# Tuning an antibody against a Bacillales ABC transporter protein

The antibody in this story covers a largely helical surface where greasy side chains sit among amides and acids, with loops and a little strand along one edge. That surface belongs to a branched-chain amino acid ABC transporter substrate-binding protein from Bacillales, and the sequence here may be just one domain of it.

Target: MTVLEVDQIDGMGKSQDGRQLLFMISDHLDWEQEGEHLLVLQEKINAYLSFIESEQYADHYPDEPFHEFVIEIHFLHAPSGKCEEFLSVVGEQLQPFHISIAVGE

Starting antibody Fv: VH: QVQLVQSGAEVKKPGSSVKVSCKASGGYFRRALISWVRQAPGQGLEWMGWIIAAYDAKNYAQKFQGRVIITADESSNTAYMELNSLKSEDTAVYYCAKRTERLRFIFFKLDTEFKEIWGQGTMVTVSS VL: DIVLTQTPLSLPVSLGDQASISCRSSQSLVDDDDDNLLHWYLQKPGQSPKLLIYKVSNRESGVPDRFSGSGSGTDFTLKISRVEAEDLGVYFCSQEDPNGIRTFGAGTKLELK

Predicted complex (target, then binder):
């Protein structure tokens, strides 16, 4: 239920208009080990991409096609400058696949 | 576990039509590339066409233009290939194949990997 | 219409041999991503084709590292460093153009001497 549980979705729900599938990552880690933290976050994002690719959400939302996906990350400790740069790259590179990254608050 | 399961073998008369189904279980279907390829007995592979269901985008090999109709049903994750005006030379095993791009970040860069699986094949025999 | 010419059409080997299969394209294979869209498939007896190598040199997941692909432009090669019994079958090269039009080579049968 946090970024350390790489194989688990911390939160999932539909947007208000029902067109988007929204995901949440709960990141409780501080930035003392920035490199290790970024690797953990990368693997968590990869797990969410795999979940979307395999359409595993159909177990919870049968017969509901989604074309847009949002991964929202909730940080306990404000993201470092390098984290912000990484998430900007993620957002840009995933855009053609209709997957976006957002920082929650 | 991702699988493609095709409909069973069919025996058809010349001039009739056949519709082969290809059901995907598990995995990404909507933006996947579904291709149809046939193989006559003892022969090589012959591409017939493809579809991407989410965009209703499709293309056919020139040889089959006007005789082949490829469709997809997103609600059942099933693609279909219909071949009309059958001739004896259409006797072949008909395969569907699903290709997806597997997305993952490696060293903080997006890496895309092809993942492609094939159905078991459907024998269509056209005999007079 | 892009024609792929495979040589040889039949390749008798002993287990443990190196094997090399050529695929030549009638036109240069280039896309916007700097990768040629040339792929290699193996069809074992009684089975569906399986993707081995995509975009010239990338092994599909689970493909042993004894398989390698190389080439560019019009000339492409699949190599098997040490042939094993499970490698026997027919190898096809395939290409796709920017509009998704695909063609296949005629195949190379890898078989025991």

All structures here are models, and every effect on binding is a computed estimate that no experiment has checked.

HC and LC mark the antibody's heavy and light chains, and residues without either label belong to the target. Numbering runs sequentially along each chain, not by antibody convention. Each candidate is built on the current lead, the best design so far, and compared with it.

## LC D33L

What does LC D33L do to the starting design? It is expected to hurt. This CDR-L1 aspartate has no lasting contact with the target, and with leucine the model cannot place the antibody reliably. Trading a charge for grease might disturb the loop, but the contacts offer no explanation.

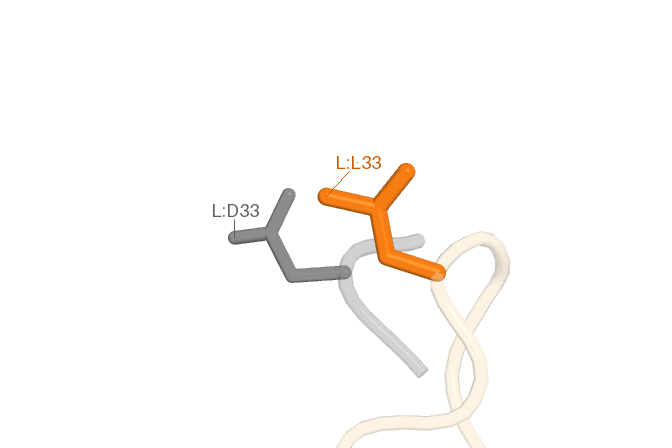
LC D33L laid onto the earlier pose, with the old side chain gray and the new one orange; target residues, blue in close-ups, are too distant to appear. In every panel, a dashed line is a polar contact in that particular model; the description keeps to bonds found in a majority of the models.

## HC L110V

How does HC L110V fare? Predicted affinity decreases. HC L110, in CDR-H3, rests against target Q93 and hydrogen bonds to it through the backbone. Valine yields no dependable binding mode. It is shorter and branches closer to the main chain, so it may fit this spot less well.

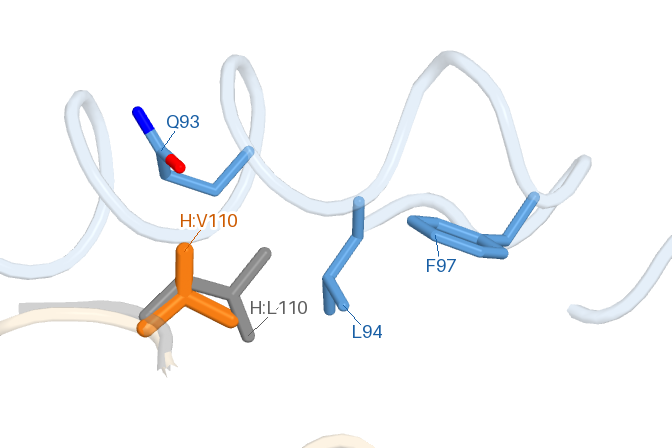
HC L110V with target Q93, L94 and F97.

## HC R104F

And HC R104F? This candidate underperforms in silico. The CDR-H3 arginine only grazes target N46 and L49, and the phenylalanine version has no trustworthy placement. A long, flexible, charged side chain may suit this lightly engaged position better than a rigid ring, though such faint contacts settle little.

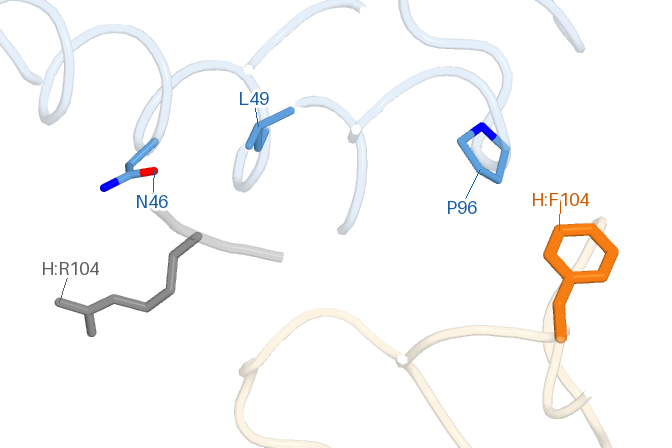
HC R104F laid onto the earlier pose, near target N46, L49 and P96.

## HC L103F

What happens with HC L103F? The modelled interface deteriorates. HC L103 lies against target F97, an ordinary hydrophobic pairing. Phenylalanine could in principle stack there, yet the complex becomes uncertain, perhaps because the ring needs more room than leucine. The starting design remains the current lead.

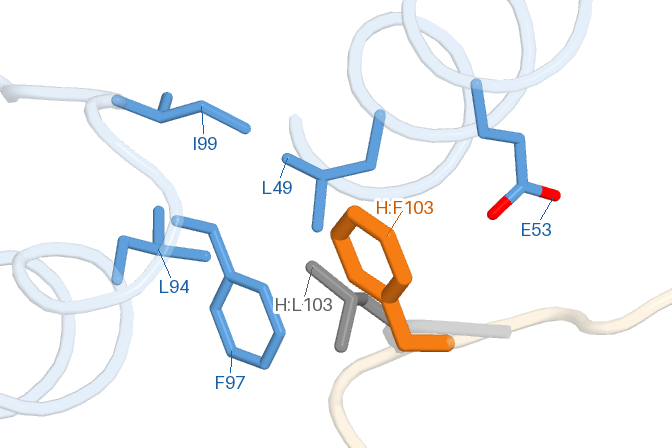
HC L103F among target L49, E53, L94, F97 and I99.

## HC F105I

Does HC F105I change the picture? It is expected to help, and the candidate becomes the current lead. HC F105 sits between target helices, touching Q42, I45, L49, V90 and L94 while its backbone hydrogen bonds to Q42 and N46.

Isoleucine gives up L94 and the bond to Q42, keeps the rest, and reaches F86. Nearby, HC L110 picks up target F97. A compact, branched side chain plausibly nests in this hydrophobic groove better than a flat ring.

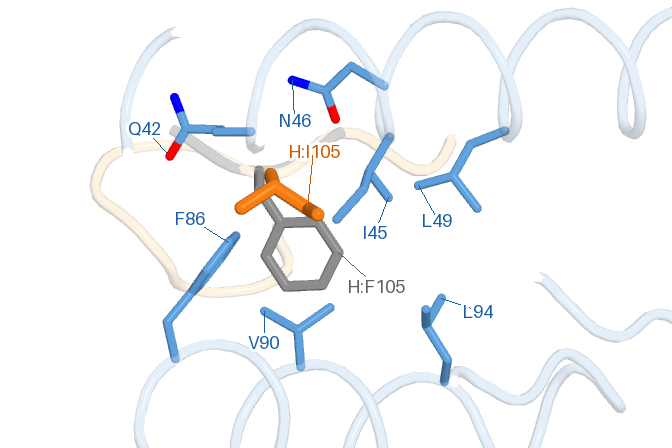
HC F105I with target Q42, I45, N46, L49, F86, V90 and L94.

## HC F107I

What about the same swap further along, HC F107I? Predicted affinity decreases sharply. In the current lead, HC F107 merely brushes target Q42, and with isoleucine the model finds no convincing arrangement. So small a contact does not explain so large a loss; the ring may support the shape of CDR-H3.

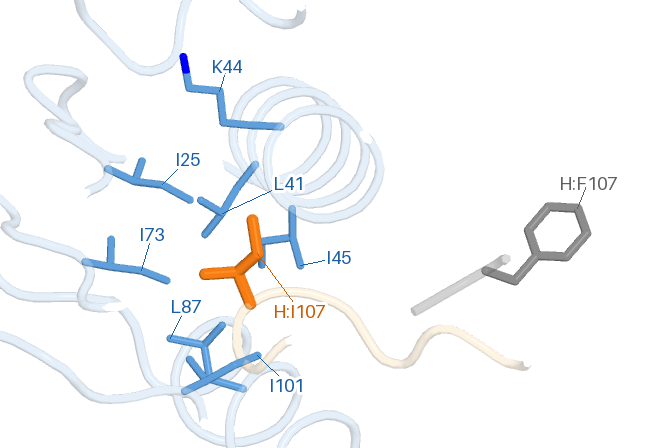
HC F107I laid onto the earlier pose, with target residues including L41, K44, I45 and L87.

## HC I105V

Where does HC I105V land? It underperforms badly in silico. HC I105 fits against target Q42, I45, L49, F86 and V90, with a backbone hydrogen bond to N46. Valine keeps the branching but is a carbon shorter, and the binding mode is no longer well defined. The groove seems to need isoleucine's reach.

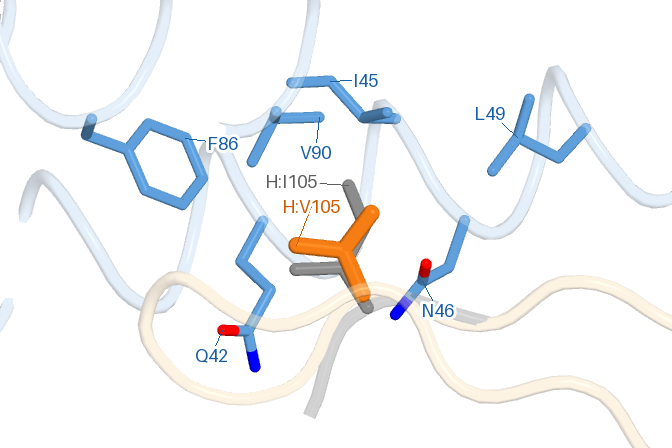
HC I105V with target Q42, I45, N46, L49, F86 and V90.

## HC F108G + HC K109R

What comes of HC F108G + HC K109R? The modelled interface improves, and both mutations pass into the current lead. HC F108 leans on target L38, L39, Q42 and F86. Glycine surrenders all that packing but keeps the backbone hydrogen bond to Q42. HC K109 skims V89, V90 and Q93, whereas arginine skims only Q93.

Meanwhile, HC I105 regains its backbone bond to Q42. Glycine's flexibility may let the loop settle more comfortably, but neither mutation is tested alone, so the credit is shared.

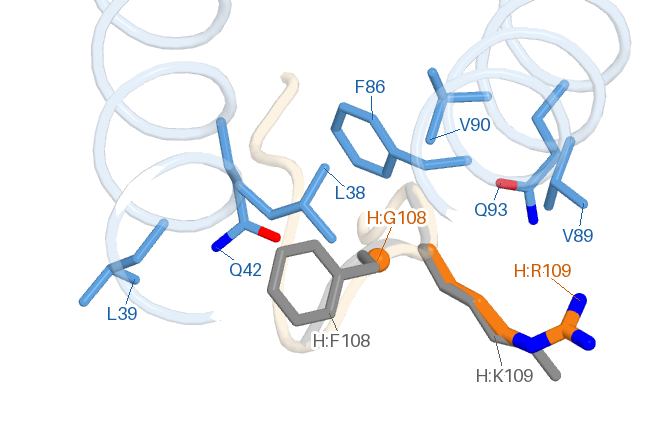
HC F108G + HC K109R with target L38, L39, Q42, F86, V89, V90 and Q93.

## HC Y55W + HC L103W

How does the current lead take HC Y55W + HC L103W? The pair is expected to hurt considerably. HC Y55, in CDR-H2, nestles against target H67 and H98, while HC L103 now touches L49 as well as F97. With tryptophan at both sites, no reliable complex emerges. Crowding is a reasonable guess and fits the earlier HC L103F result, although either mutation could be responsible.

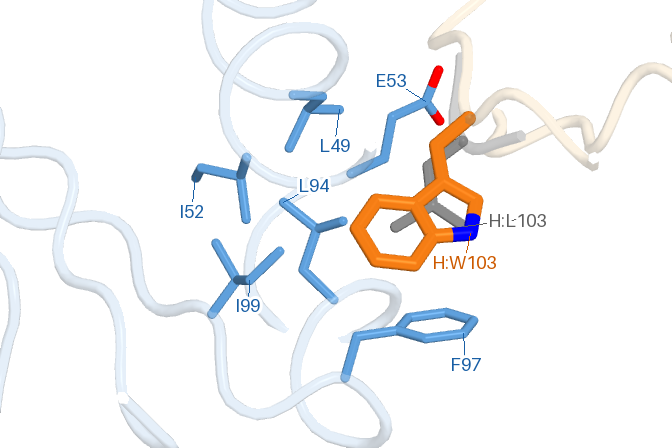
HC L103W with target L49, I52, E53, L94, F97 and I99.

## HC I105L

Is HC I105L any different from its isomer? Yes: predicted affinity decreases. Leucine preserves the backbone hydrogen bonds to target Q42 and N46 and still meets Q42, I45 and V90, but it loses L49 and F86. New backbone bonds from HC F107 to Q42 and from HC G108 to Q93 do not make up the difference.

Taken with phenylalanine and valine, this suggests that the groove reads shape as well as size, preferring isoleucine's combination of length and early branching.

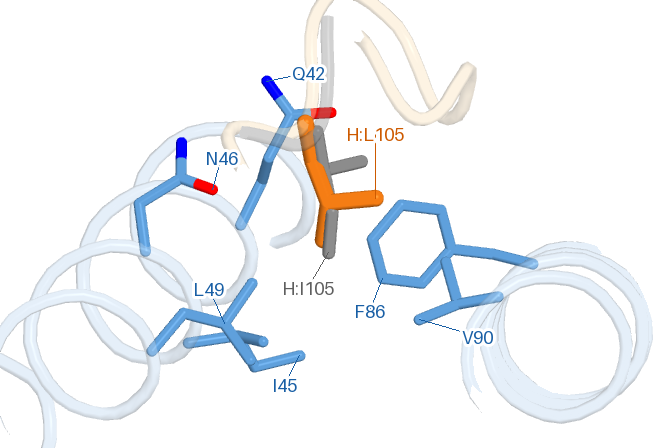
HC I105L with target Q42, I45, N46, L49, F86 and V90.

## HC R30N + HC R102K

What is the effect of HC R30N + HC R102K? This candidate strongly outperforms in silico and takes over as the current lead. HC R30, in CDR-H1, forms a salt bridge with target E55 and rests on P65. Asparagine drops the bridge and only lightly touches P65 and H67. Lysine at HC 102 lies against E53 as arginine did, keeping a positive charge beside that acid.

Elsewhere, the framework residue HC E74 gains a hydrogen bond to target H67. A smaller residue at HC 30 may let this loop edge approach differently, and exposed salt bridges often contribute little. Still, the contacts only partly explain the gain, and it cannot be assigned to either mutation.

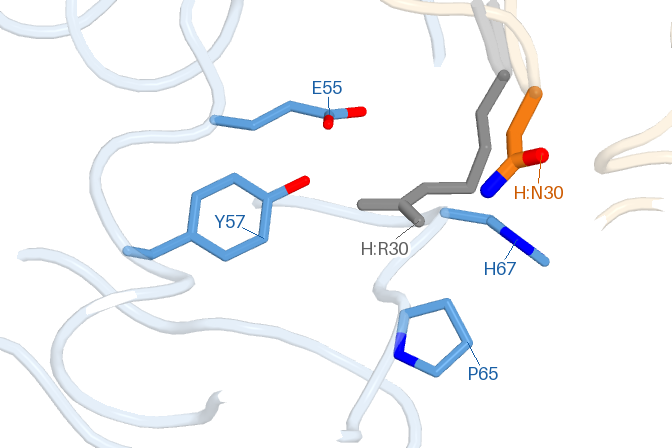
HC R30N with target E55, Y57, P65 and H67.

## HC R31L + HC T112V

How does HC R31L + HC T112V compare? The modelled interface deteriorates markedly. HC R31 hydrogen bonds to the backbone of target I52 and lies against F69. Leucine retains F69, but its side chain cannot donate a hydrogen bond. At HC 112, valine touches F97 just as threonine does. The lost bond is the visible suspect, though removing threonine's hydroxyl could also matter.

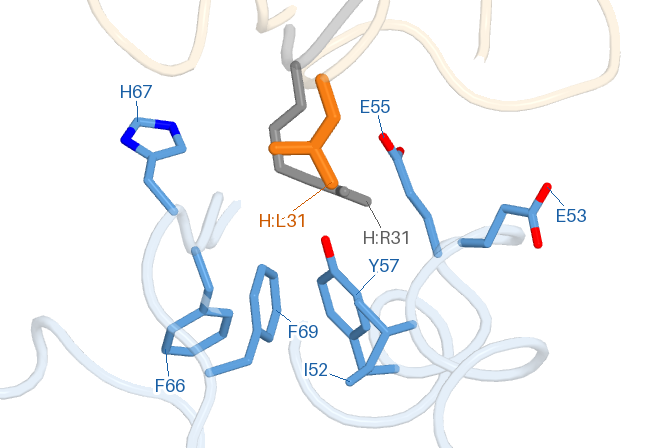
HC R31L with target residues including I52, E53, H67 and F69.

## HC Y28R + HC L110V

What does HC Y28R + HC L110V bring? It is expected to hurt. HC Y28 lies across target E53 and E55. Arginine leaves E53, touches A58 and makes a salt bridge with E55. Valine at HC 110 keeps Q93, L94 and the backbone bond, but exchanges F97 for V90.

HC R31 also switches its hydrogen bond from the backbone of I52 to that of F97, and HC I105 adds contact with N46. The new charge pair is not enough to offset whatever the rearrangement costs.

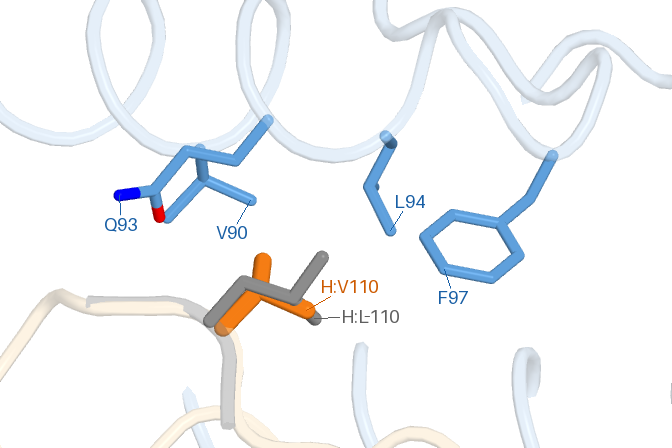
HC L110V with target V90, Q93, L94 and F97.

## HC Y55F + HC L110V

And HC Y55F + HC L110V? Predicted affinity decreases. HC Y55 hydrogen bonds to the backbone of target H67 and touches H67 and H98. Phenylalanine, lacking the hydroxyl, holds only H98. Valine again trades F97 for V90, and HC R31 again moves from I52 to F97. Since HC L110V is unfavorable alone in the starting design, the tyrosine's share of this loss is unclear.

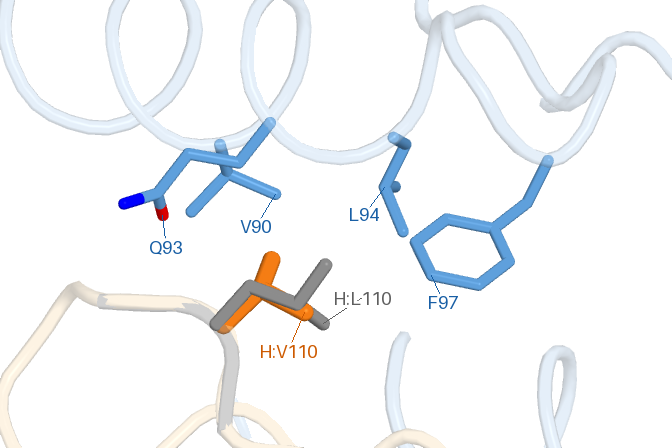
HC L110V beside target V90, Q93, L94 and F97.

## HC Y55F + LC D33L

How does HC Y55F + LC D33L turn out? It underperforms in silico, leaving the current lead in place. Phenylalanine once more loses target H67 and keeps H98, while LC 33 makes no stable target contact as either residue. HC R31 shifts from I52 to F97, and HC T112 slips off F97. The hydroxyl looks useful, but LC D33L also carries a predicted penalty of its own in the starting design.

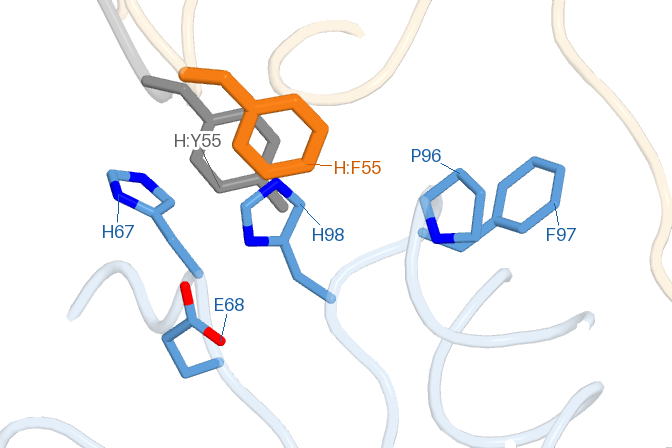
HC Y55F with target H67, E68, P96, F97 and H98.

## The resulting antibody

The best design carries HC R30N + HC R102K + HC F105I + HC F108G + HC K109R. Its predicted affinity is far above that of the start, and its interface is modelled with confidence.

Final sequence: VH: QVQLVQSGAEVKKPGSSVKVSCKASGGYFNRALISWVRQAPGQGLEWMGWIIAAYDAKNYAQKFQGRVIITADESSNTAYMELNSLKSEDTAVYYCAKRTEKLRIIFGRLDTEFKEIWGQGTMVTVSS VL: DIVLTQTPLSLPVSLGDQASISCRSSQSLVDDDDDNLLHWYLQKPGQSPKLLIYKVSNRESGVPDRFSGSGSGTDFTLKISRVEAEDLGVYFCSQEDPNGIRTFGAGTKLELK

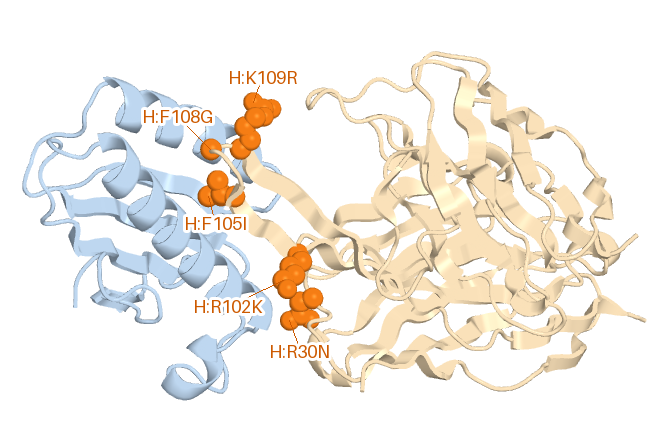
The whole final complex, with the target pale blue, the antibody pale orange and side chains that differ from the start as orange spheres.

## What this target wants

The predictions favor a heavy-chain interface centered on CDR-H3. Isoleucine at HC 105 fills the groove formed by target I45, L49, F86 and V90, and backbone hydrogen bonds from HC 105, 108 and 110 engage the amides Q42, N46 and Q93. Around target F97, the models prefer leucine at HC 103 and 110, with HC E101 and HC T112 alongside.

At the edges, they favor polar partners: HC R31 for the I52 backbone, HC Y55 and HC E74 for H67, HC R104 for E43, and HC Y28 and HC K102 beside E53. HC F108G + HC K109R and HC R30N + HC R102K are supported only as pairs.

The predictions argue against phenylalanine, valine or leucine at HC 105, bulky rings at HC 103, and valine at HC 110. Hydrophobic replacements for the polar residues at HC 31, 55 and 104 appear only in losing candidates, and a salt bridge to E55 is no guarantee of a gain. Even HC F107 and LC D33, with little or no target contact, are best left alone on this evidence.